An alanine in a loop of DsrE, a sulfur reduction protein from TACK group archaea, sits ringed by side chains from both halves of an antibody Fv. The site around it takes in the rest of that loop, two helices and the target's N-terminus.

Target sequence: METLTIIVNGAPYGDEQVWNALRLATASISASIGMAVNVFLLGDSVSAAKKGQKTPEGYYNLEKMLRDLLANGAKVAACGTCLNSRAIPKEDLIEGIELGTMLKLAGWIKESTKVLSF

Starting Fv: VH: EVQLVQSGAEVKKPGESLKISCKGSGYTSTDHSIGWVRQMPGKGLEWMGIILSGNSFTRYSPSFQGQVTISADKSITTAYLQWSSLKASDTAMYYCARYDVENDEFTMHWGQGTLVTVSS VL: DIVMTQTPLSSPVTLGQPASISCRSSQSLLNTLGITMLYWLQQRPGQPPRLLIYEVSKRASGVPDRFSGSGAGTDFTLKISRVEAEDVGVYYCMQLLHIPFTFGGGTKVEIK

Predicted complex (target, then binder):
């Protein structure tokens, strides 16, 4: 089975790393590529998991990208410790995003055929 | 050349089980998405579900969730569609389709179809 | 679920004349990669479907240039510039943006 786990560290909207990670996830889960995709948000990237993101007209929106990935069956987790450190409660997260632990990430890595970090 | 060859036509009675197959050949890569599509007599196409990257990741249309099982055997490049208990309303043509990208072009390959007739 | 609506249901056409088929989606088919996930299929009588047009306007390999696709957002069109006898069949639009993938109801092209 082809499973891709993407670990995301970059700051949302602070650089393009989260955006490019989610673009790759979107392409990878598409019918024509057909990979199972896991996205694990670490560090500053956990802020991408918050609902209610508003971006200027024509600019990308990480919430929309994550919601589309979830709708297509991607698994998405945000590091619980990282969320707590940033005072982001579970209620503020996009529906369907799981709380993540290092044990969960290690399990995803063990089951994946490909692992990438951004 | 990519080919998808489906198992032959089936005539069944309500309540019987059935497993039909879609065998692939001519692939340039090893793992692919296989979708299943129903076409009832005289009607349009209905997407039933897809199995991604072998048999690990299956998604169903809500209309077919719990009604059929999609599976695969990667060792013989074969996808399956199965019913535990057929109904007369399952009478239809069933197609498998493979989605891929070759030379930066999207491709879609279809099996020849399997006619399933369920009558009492 | 993304609803795909095709018109007309039937398009009888004189040989050599154009045909035009409309498809409307219930939401934009533009994905976050900037690709519009709209596809056109042809099903000739007694045959499985085949891909004609991918990503709105790109012809699949082996598809004659009399077939063209256009549109954006939620409104799409398939055109056959000069209908030939081999073009008889049912045409479907399909979206591959979100699972469940969905088809339009089909448009039958026939020679009158």
């Amino acid at each position: 089975m082809e499973t891709l786990t993407i670990i995301v560290n970059g700051a949302p909207y602070g650089d393009e790393q989260v955006w490019n990670a989610l673009r790759l996830a979107t392409a990878s889960i598409s019918a024509s590529i057909g990979m199972a995709v896991n996205v694990f948000l670490l560090g500053d990237s956990v802020s991408a998991a918050k609902k209610g993101q508003k971006t200027p007209e024509g600019y990308y929106n990480l919430e929309k990208m994550l919601r589309d990935l979830l709708a297509n069956g991607a698994k998405v987790a945000a590091c619980g410790t990282c969320l707590n450190s940033r005072a982001i409660p579970k209620e503020d997260l996009i529906e369907g995003i799981e709380l993540g632990t290092m044990l969960k990430l290690a399990g995803w890595i063990k089951e994946s055929t490909k692992v990438l970090s951004f | 050349e990519v080919q998808l060859v489906q198992s032959g036509a089936e005539v069944k009675k309500p309540g019987e089980s059935l497993k039909i197959s879609c065998k692939g050949s001519g692939y340039t890569s090893t793992d692919h998405s296989i979708g299943w599509v129903r076409q009832m007599p005289g009607k349009g196409l209905e997407w039933m579900g897809i199995i991604l990257s072998g048999n690990s990741f299956t998604r169903y249309s809500p209309s077919f969730q719990g009604q059929v099982t999609i599976s695969a055997d990667k060792s013989i490049t074969t996808a399956y569609l199965q019913w535990s208990s057929l109904k007369a309303s399952d009478t239809a043509m069933y197609y498998c389709a493979r989605y891929d990208v070759e030379n930066d072009e999207f491709t879609m390959h279809w099996g020849q179809g399997t006619l399933v007739t369920v009558s009492s | 679920d993304i609803v795909m609506t095709q018109t007309p249901l039937s398009s009888p056409v004189t040989l050599g004349q154009p045909a035009s088929i409309s498809c409307r989606s219930s939401q934009s088919l533009l994905n976050t990669l900037g690709i519009t996930m709209l596809y056109w299929l042809q099903q000739r009588p007694g045959q499985p479907p085949r891909l004609l047009i991918y990503e709105v306007s790109k012809r699949a390999s082996g598809v004659p240039d009399r077939f063209s696709g256009s549109g954006a957002g939620t409104d799409f069109t398939l055109k056959i510039s000069r209908v030939e006898a081999e073009d008889v069949g049912v045409y479907y639009c399909m979206q591959l943006l979100h699972i469940p993938f969905t088809f339009g109801g089909g448009t039958k092209v026939e020679i009158k």

All structures and binding effects here are predicted, and none has been measured. Numbering runs sequentially along each chain, with no antibody scheme, and that alanine is target A31. Each design is compared with its parent, the best design so far.

## Design 1: Heavy-chain 33, 53 and 57

By the model's reckoning, heavy-chain S33->M, S53->N and F57->M make a far weaker binder than the parent. In the parent, heavy-chain S33 hydrogen-bonds to the backbone of target A31, heavy-chain S53 to that of target E2 and G34, and heavy-chain F57 rests on target A36 and G73. Larger replacements may disrupt the serines' bonds, but the variant cannot be placed reliably.

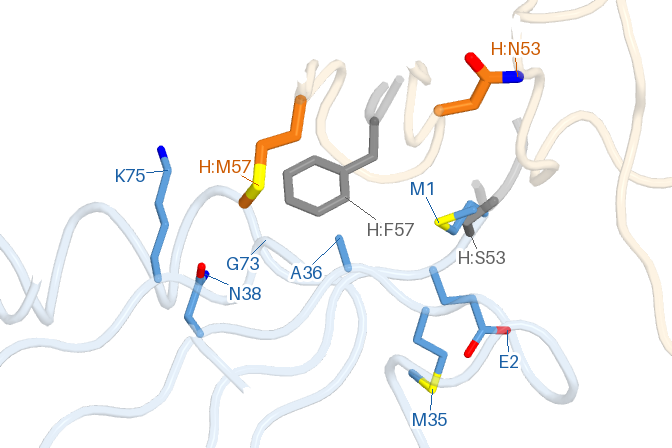
Heavy-chain F57->M and S53->N, with old side chains gray and new ones orange, near target E2, A36 and G73 in blue. Each close-up shows one of several predicted models, with close polar atoms joined by dashes; a bond that most other predictions lack is treated as absent in the text.

## Design 2: Heavy-chain 57 and 59, light-chain 33

When heavy-chain F57->H and R59->N join light-chain L33->E, predicted binding is greatly weakened. Both original heavy-chain residues touch target G73, while light-chain L33 lies against target R23, T26 and A27. Burying a charge on that helix could be costly, though the pose is uncertain and no edit is isolated.

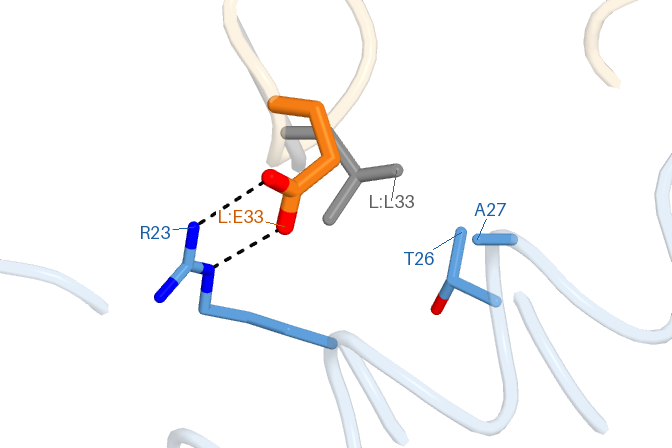
Light-chain L33->E beside target R23, T26 and A27.

## Design 3: Heavy-chain 32 and 56, light-chain 99

With heavy-chain H32->G and S56->I plus light-chain I99->L, the complex is expected to be more stable. Neither heavy-chain position had a steady contact before. Now the glycine grazes target A31, S32 and I33, and the isoleucine finds a hydrophobic partner in target M1. Light-chain L99 keeps its backbone bond to target N72 and adds packing there. Any of these could help, and all three carry forward.

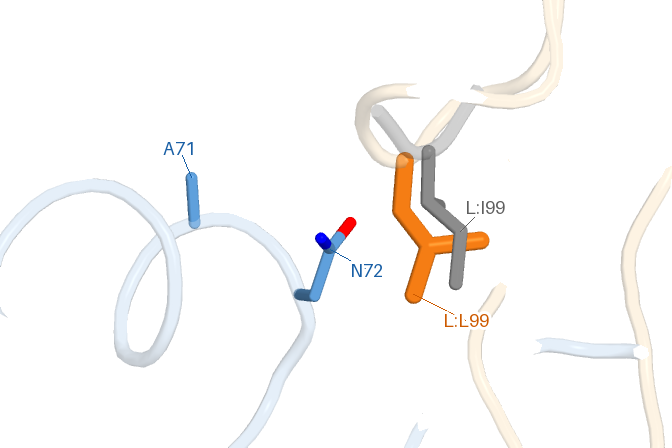
Light-chain I99->L beside target A71 and N72.

## Design 4: Two leucines

The model rates heavy-chain I56->L with Y99->L as a weaker binder. The first edit loses the contact with target M1, suggesting that shape matters as well as greasiness. The second trades a ring resting on target A31 for a side chain that only brushes target A31 and S32.

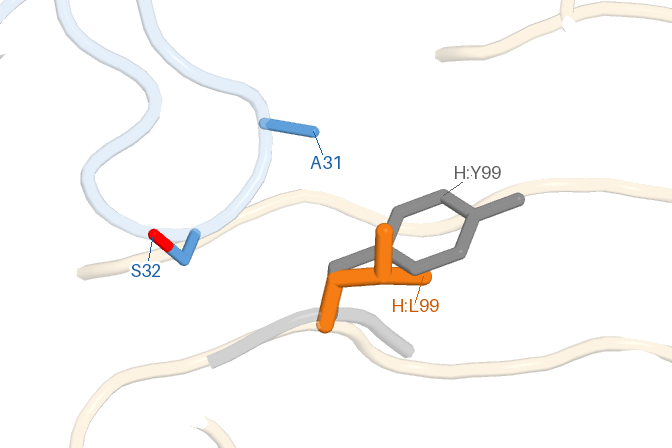
Heavy-chain Y99->L beside target A31 and S32.

## Design 5: Two rings

When heavy-chain I56->F and Y99->H enter the parent, modelled binding drops sharply. The same contacts with target M1 and A31 are at stake. Phenylalanine may be too broad or histidine too polar, but there is no dependable structure to decide.

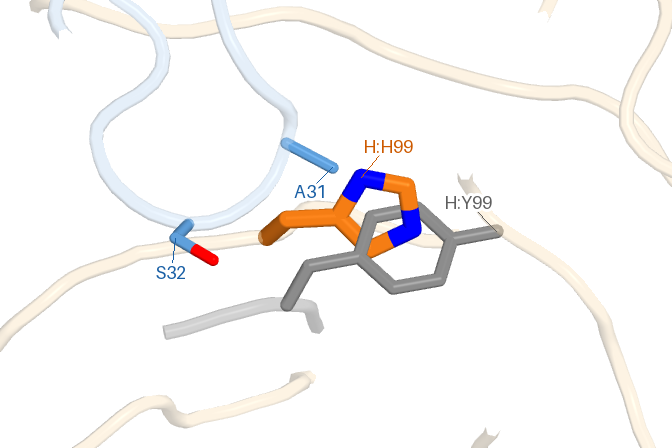
Heavy-chain Y99->H beside target A31 and S32.

## Design 6: Aspartate at heavy-chain 53

If the binder acquires heavy-chain S53->D, the predicted complex is far less stable. The parent's serine nestles against target M1 and E2 and bonds to the backbone of target E2 and G34. The new pose is unresolved, but an aspartate side chain cannot donate a hydrogen bond as serine does, and target E2 probably repels it.

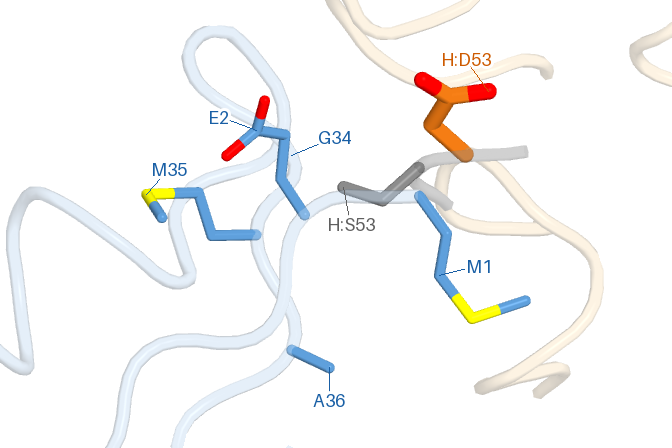
Heavy-chain S53->D near target M1, E2 and G34.

## Design 7: Valine at light-chain 33

By the model's estimate, light-chain L33->V gives a much weaker binder. Valine is still hydrophobic, but it is shorter and branches earlier, so it may not reach across target R23, T26 and A27 as leucine does. No clear pose emerges to confirm this.

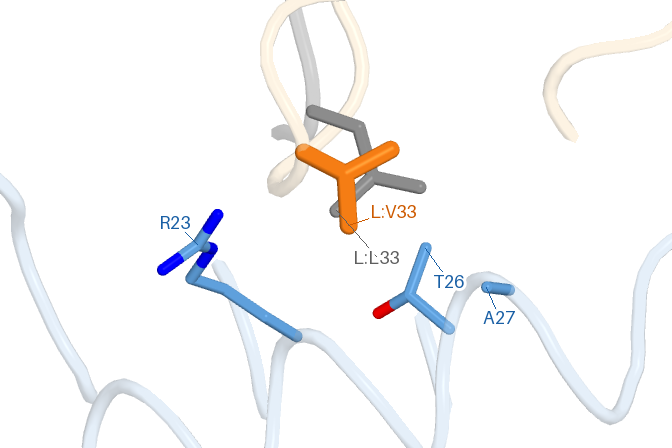
Light-chain L33->V beside target R23, T26 and A27.

## Design 8: Heavy-chain 32, 52 and 53

Introducing heavy-chain G32->E, L52->K and S53->N greatly weakens predicted binding. In the parent, these positions line the target loop from A31 to G34. Replacing a glycine and a serine there could crowd it, but without a trustworthy pose the blame cannot be divided.

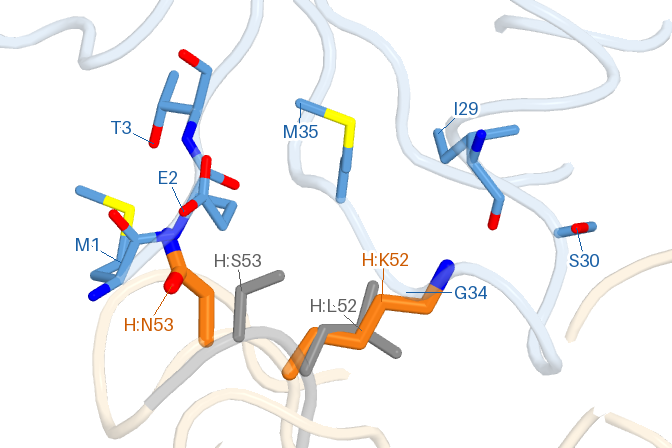
Heavy-chain S53->N and L52->K, laid onto the parent's pose, near target E2, I29 and G34.

## Design 9: Heavy-chain 56 and 59, light-chain 32

Given heavy-chain I56->Y and R59->S plus light-chain T32->W, the complex is expected to be about as stable as before. The tyrosine still meets target M1. Where threonine touched target M65, tryptophan also covers target W19, Y60 and K64 and bonds to target D68. The heavy chain gains backbone bonds to target A31 and G34 and a contact with target A36.

Against that, heavy-chain 59 loses its bond to target G73, heavy-chain L52 leaves target G34, and light-chain H98 leaves target A71. Gains and losses may cancel, and the parent stays.

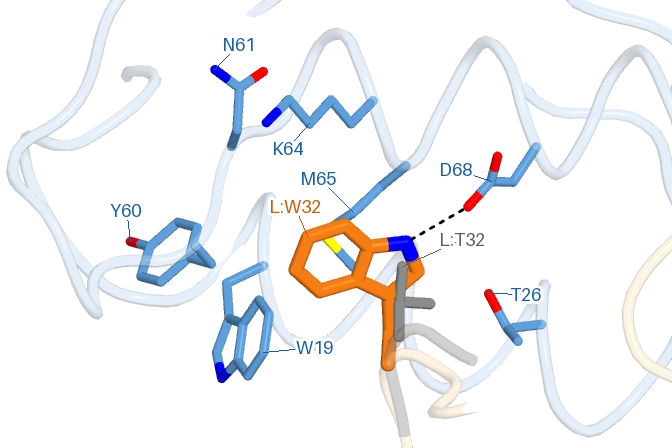
Light-chain T32->W among target W19, Y60, K64, M65 and D68.

## Design 10: Asparagine at light-chain 99

The model makes light-chain L99->N a weaker binder. The backbone bond to target N72 survives, but the packing against it goes, as does the contact between light-chain H98 and target A71. Leucine's nonpolar bulk seems to help seat this loop.

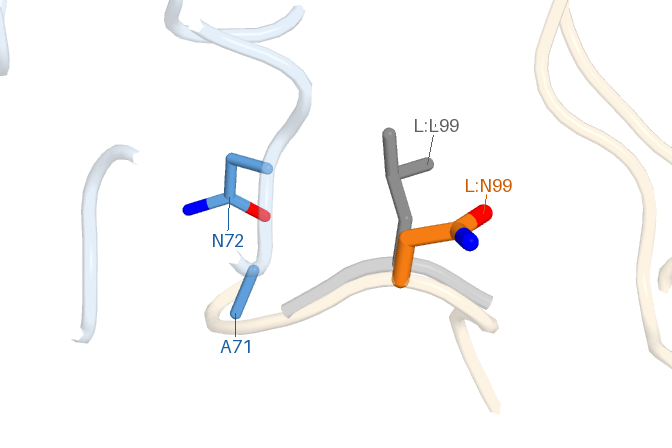
Light-chain L99->N beside target A71 and N72.

## Design 11: Heavy-chain 33 and 53, light-chain 97

When heavy-chain S33->L and S53->Y arrive with light-chain L97->I, computed binding falls steeply. Bulky residues replace serines that bond to the target's backbone, and the isoleucine may disturb a backbone bond to target N72. Crowding is plausible, though the model settles on no firm arrangement.

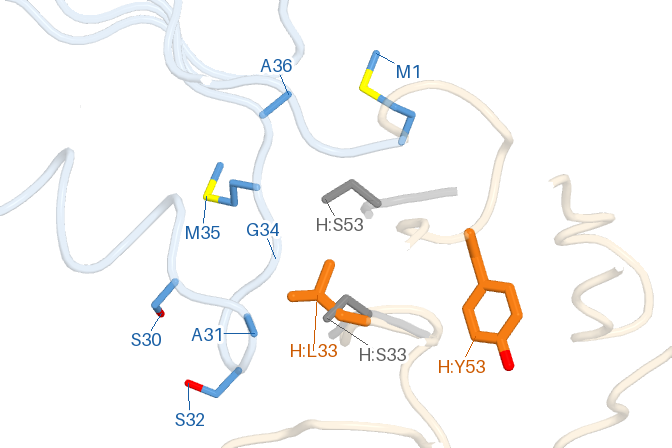
Heavy-chain S53->Y and S33->L, laid onto the parent's pose, near target M1, A31 and G34.

## Design 12: Serine at light-chain 33

With light-chain L33->S, the predicted complex is far less stable. Its geometry is uncertain, but serine offers little surface to target R23, T26 and A27. Together with valine's result, this suggests the helix needs leucine's reach and shape.

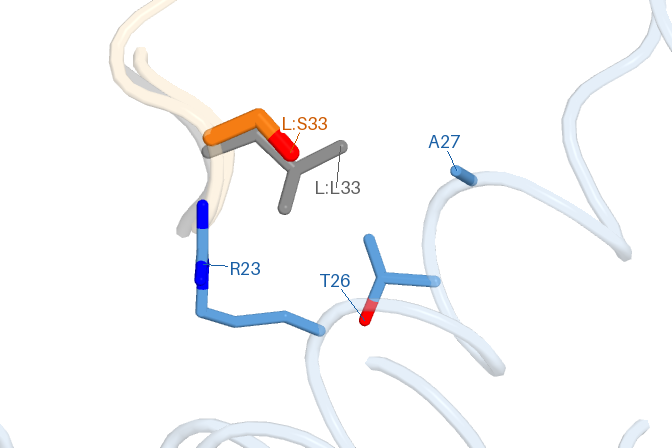
Light-chain L33->S, laid onto the parent's pose, beside target R23, T26 and A27.

## Design 13: Heavy-chain 33, light-chain 32

By the model's reckoning, heavy-chain S33->R with light-chain T32->I binds far more weakly. The parent's serine bonds to target A31, and its threonine touches target M65. No reliable pose results, but since tryptophan fits at light-chain 32 in design 9, the long arginine is the likelier cause.

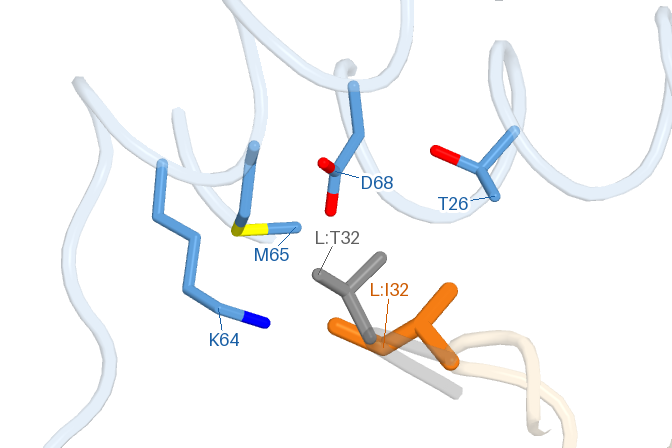
Light-chain T32->I near target T26, K64, M65 and D68.

## Design 14: Leucine at heavy-chain 53

When heavy-chain S53->L is introduced, predicted binding is weakened. Leucine keeps none of serine's contacts with target M1, E2 and G34, and a new one between heavy-chain N55 and target A36 does not make up the difference. The loss is milder than with aspartate, consistent with an extra penalty for negative charge.

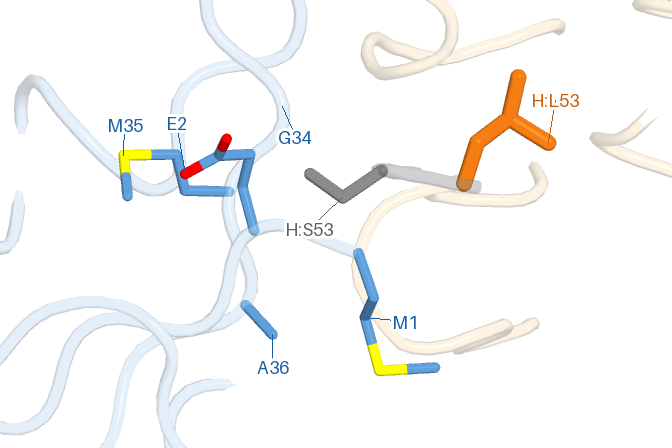
Heavy-chain S53->L near target M1, E2 and G34.

## Design 15: Lysine at heavy-chain 52

If the binder acquires heavy-chain L52->K, the complex is expected to be far more stable. Lysine keeps leucine's packing against target G34 and adds a hydrogen bond to the backbone of target I29. That residue ends a helix, where free carbonyls tend to welcome a positive charge. Heavy-chain S33 also gains packing and a backbone-to-backbone bond with target A31.

The edit carries forward. It also appears in design 8, where its companions presumably mask the benefit.

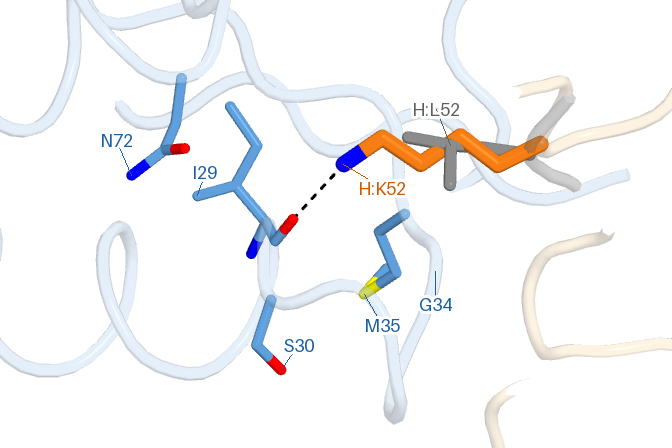
Heavy-chain L52->K near target I29, S30 and G34.

## Design 16: Heavy-chain 53 and 99, light-chain 97

The model rates heavy-chain S53->K and Y99->W with light-chain L97->Y as a far weaker binder. All three add bulk where the parent already meets the target, at its E2 and G34, A31, and N72 respectively. They may not fit, although the pose is too doubtful to say.

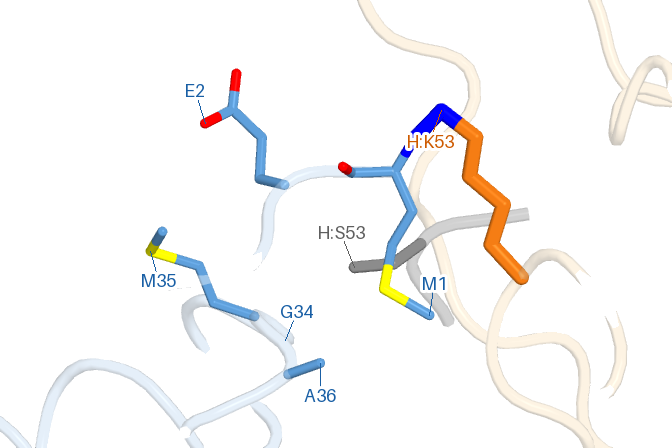
Heavy-chain S53->K near target M1, E2 and G34.

## Design 17: Heavy-chain 31, light-chain 32

When heavy-chain D31->S and light-chain T32->G enter the parent, predicted binding improves. Serine removes a negative charge near target E2 and settles against target I33. Glycine gives up threonine's packing on target K64 and M65 and only skims the surface, but the backbone of light-chain L30 now bonds to target K64. Heavy-chain S53 also regains contact with target M1. Less repulsion, a closer approach or both could explain the gain, and both edits are kept.

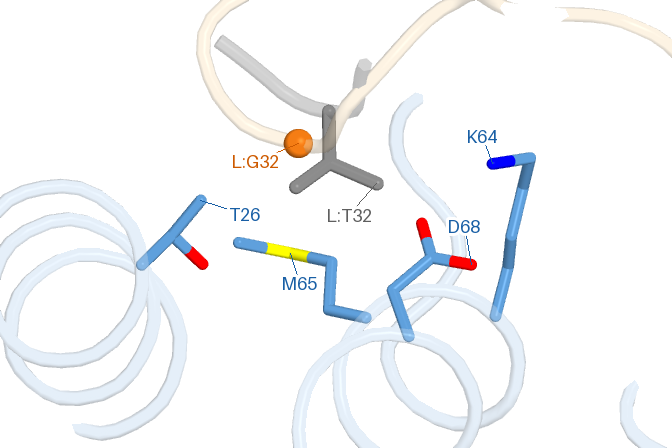
Light-chain T32->G near target T26, K64, M65 and D68.

## What this target wants

Design 17 is the best overall, with a confidently modelled interface and far better predicted binding than the start. It carries heavy-chain D31->S, H32->G, L52->K and S56->I, and light-chain T32->G and I99->L.

Final Fv: VH: EVQLVQSGAEVKKPGESLKISCKGSGYTSTSGSIGWVRQMPGKGLEWMGIIKSGNIFTRYSPSFQGQVTISADKSITTAYLQWSSLKASDTAMYYCARYDVENDEFTMHWGQGTLVTVSS VL: DIVMTQTPLSSPVTLGQPASISCRSSQSLLNGLGITMLYWLQQRPGQPPRLLIYEVSKRASGVPDRFSGSGAGTDFTLKISRVEAEDVGVYYCMQLLHLPFTFGGGTKVEIK

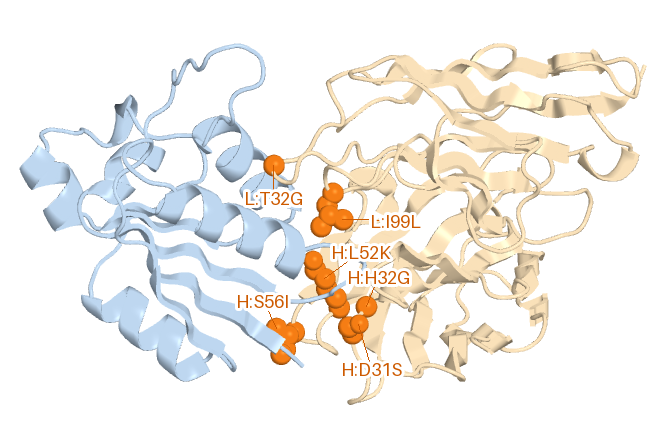
The whole final complex, with the target pale blue, the binder pale orange and side chains that differ from the start as orange spheres.

The predictions favor a binder that hydrogen-bonds to the exposed backbone around target A31. That means lysine at heavy-chain 52 to reach target I29, serine at heavy-chain 53 and, judging only from combined edits, small residues at heavy-chain 31 to 33.

Around those bonds they favor well-fitted nonpolar packing: leucine at light-chain 33 against target R23, T26 and A27, and leucine at light-chain 99 against target N72. Heavy-chain I56, F57 and Y99 look worth keeping, though none is tested alone. They disfavor negative charge near target E2, bulk at heavy-chain 53 and probably heavy-chain 33, and shorter or polar replacements for those light-chain leucines.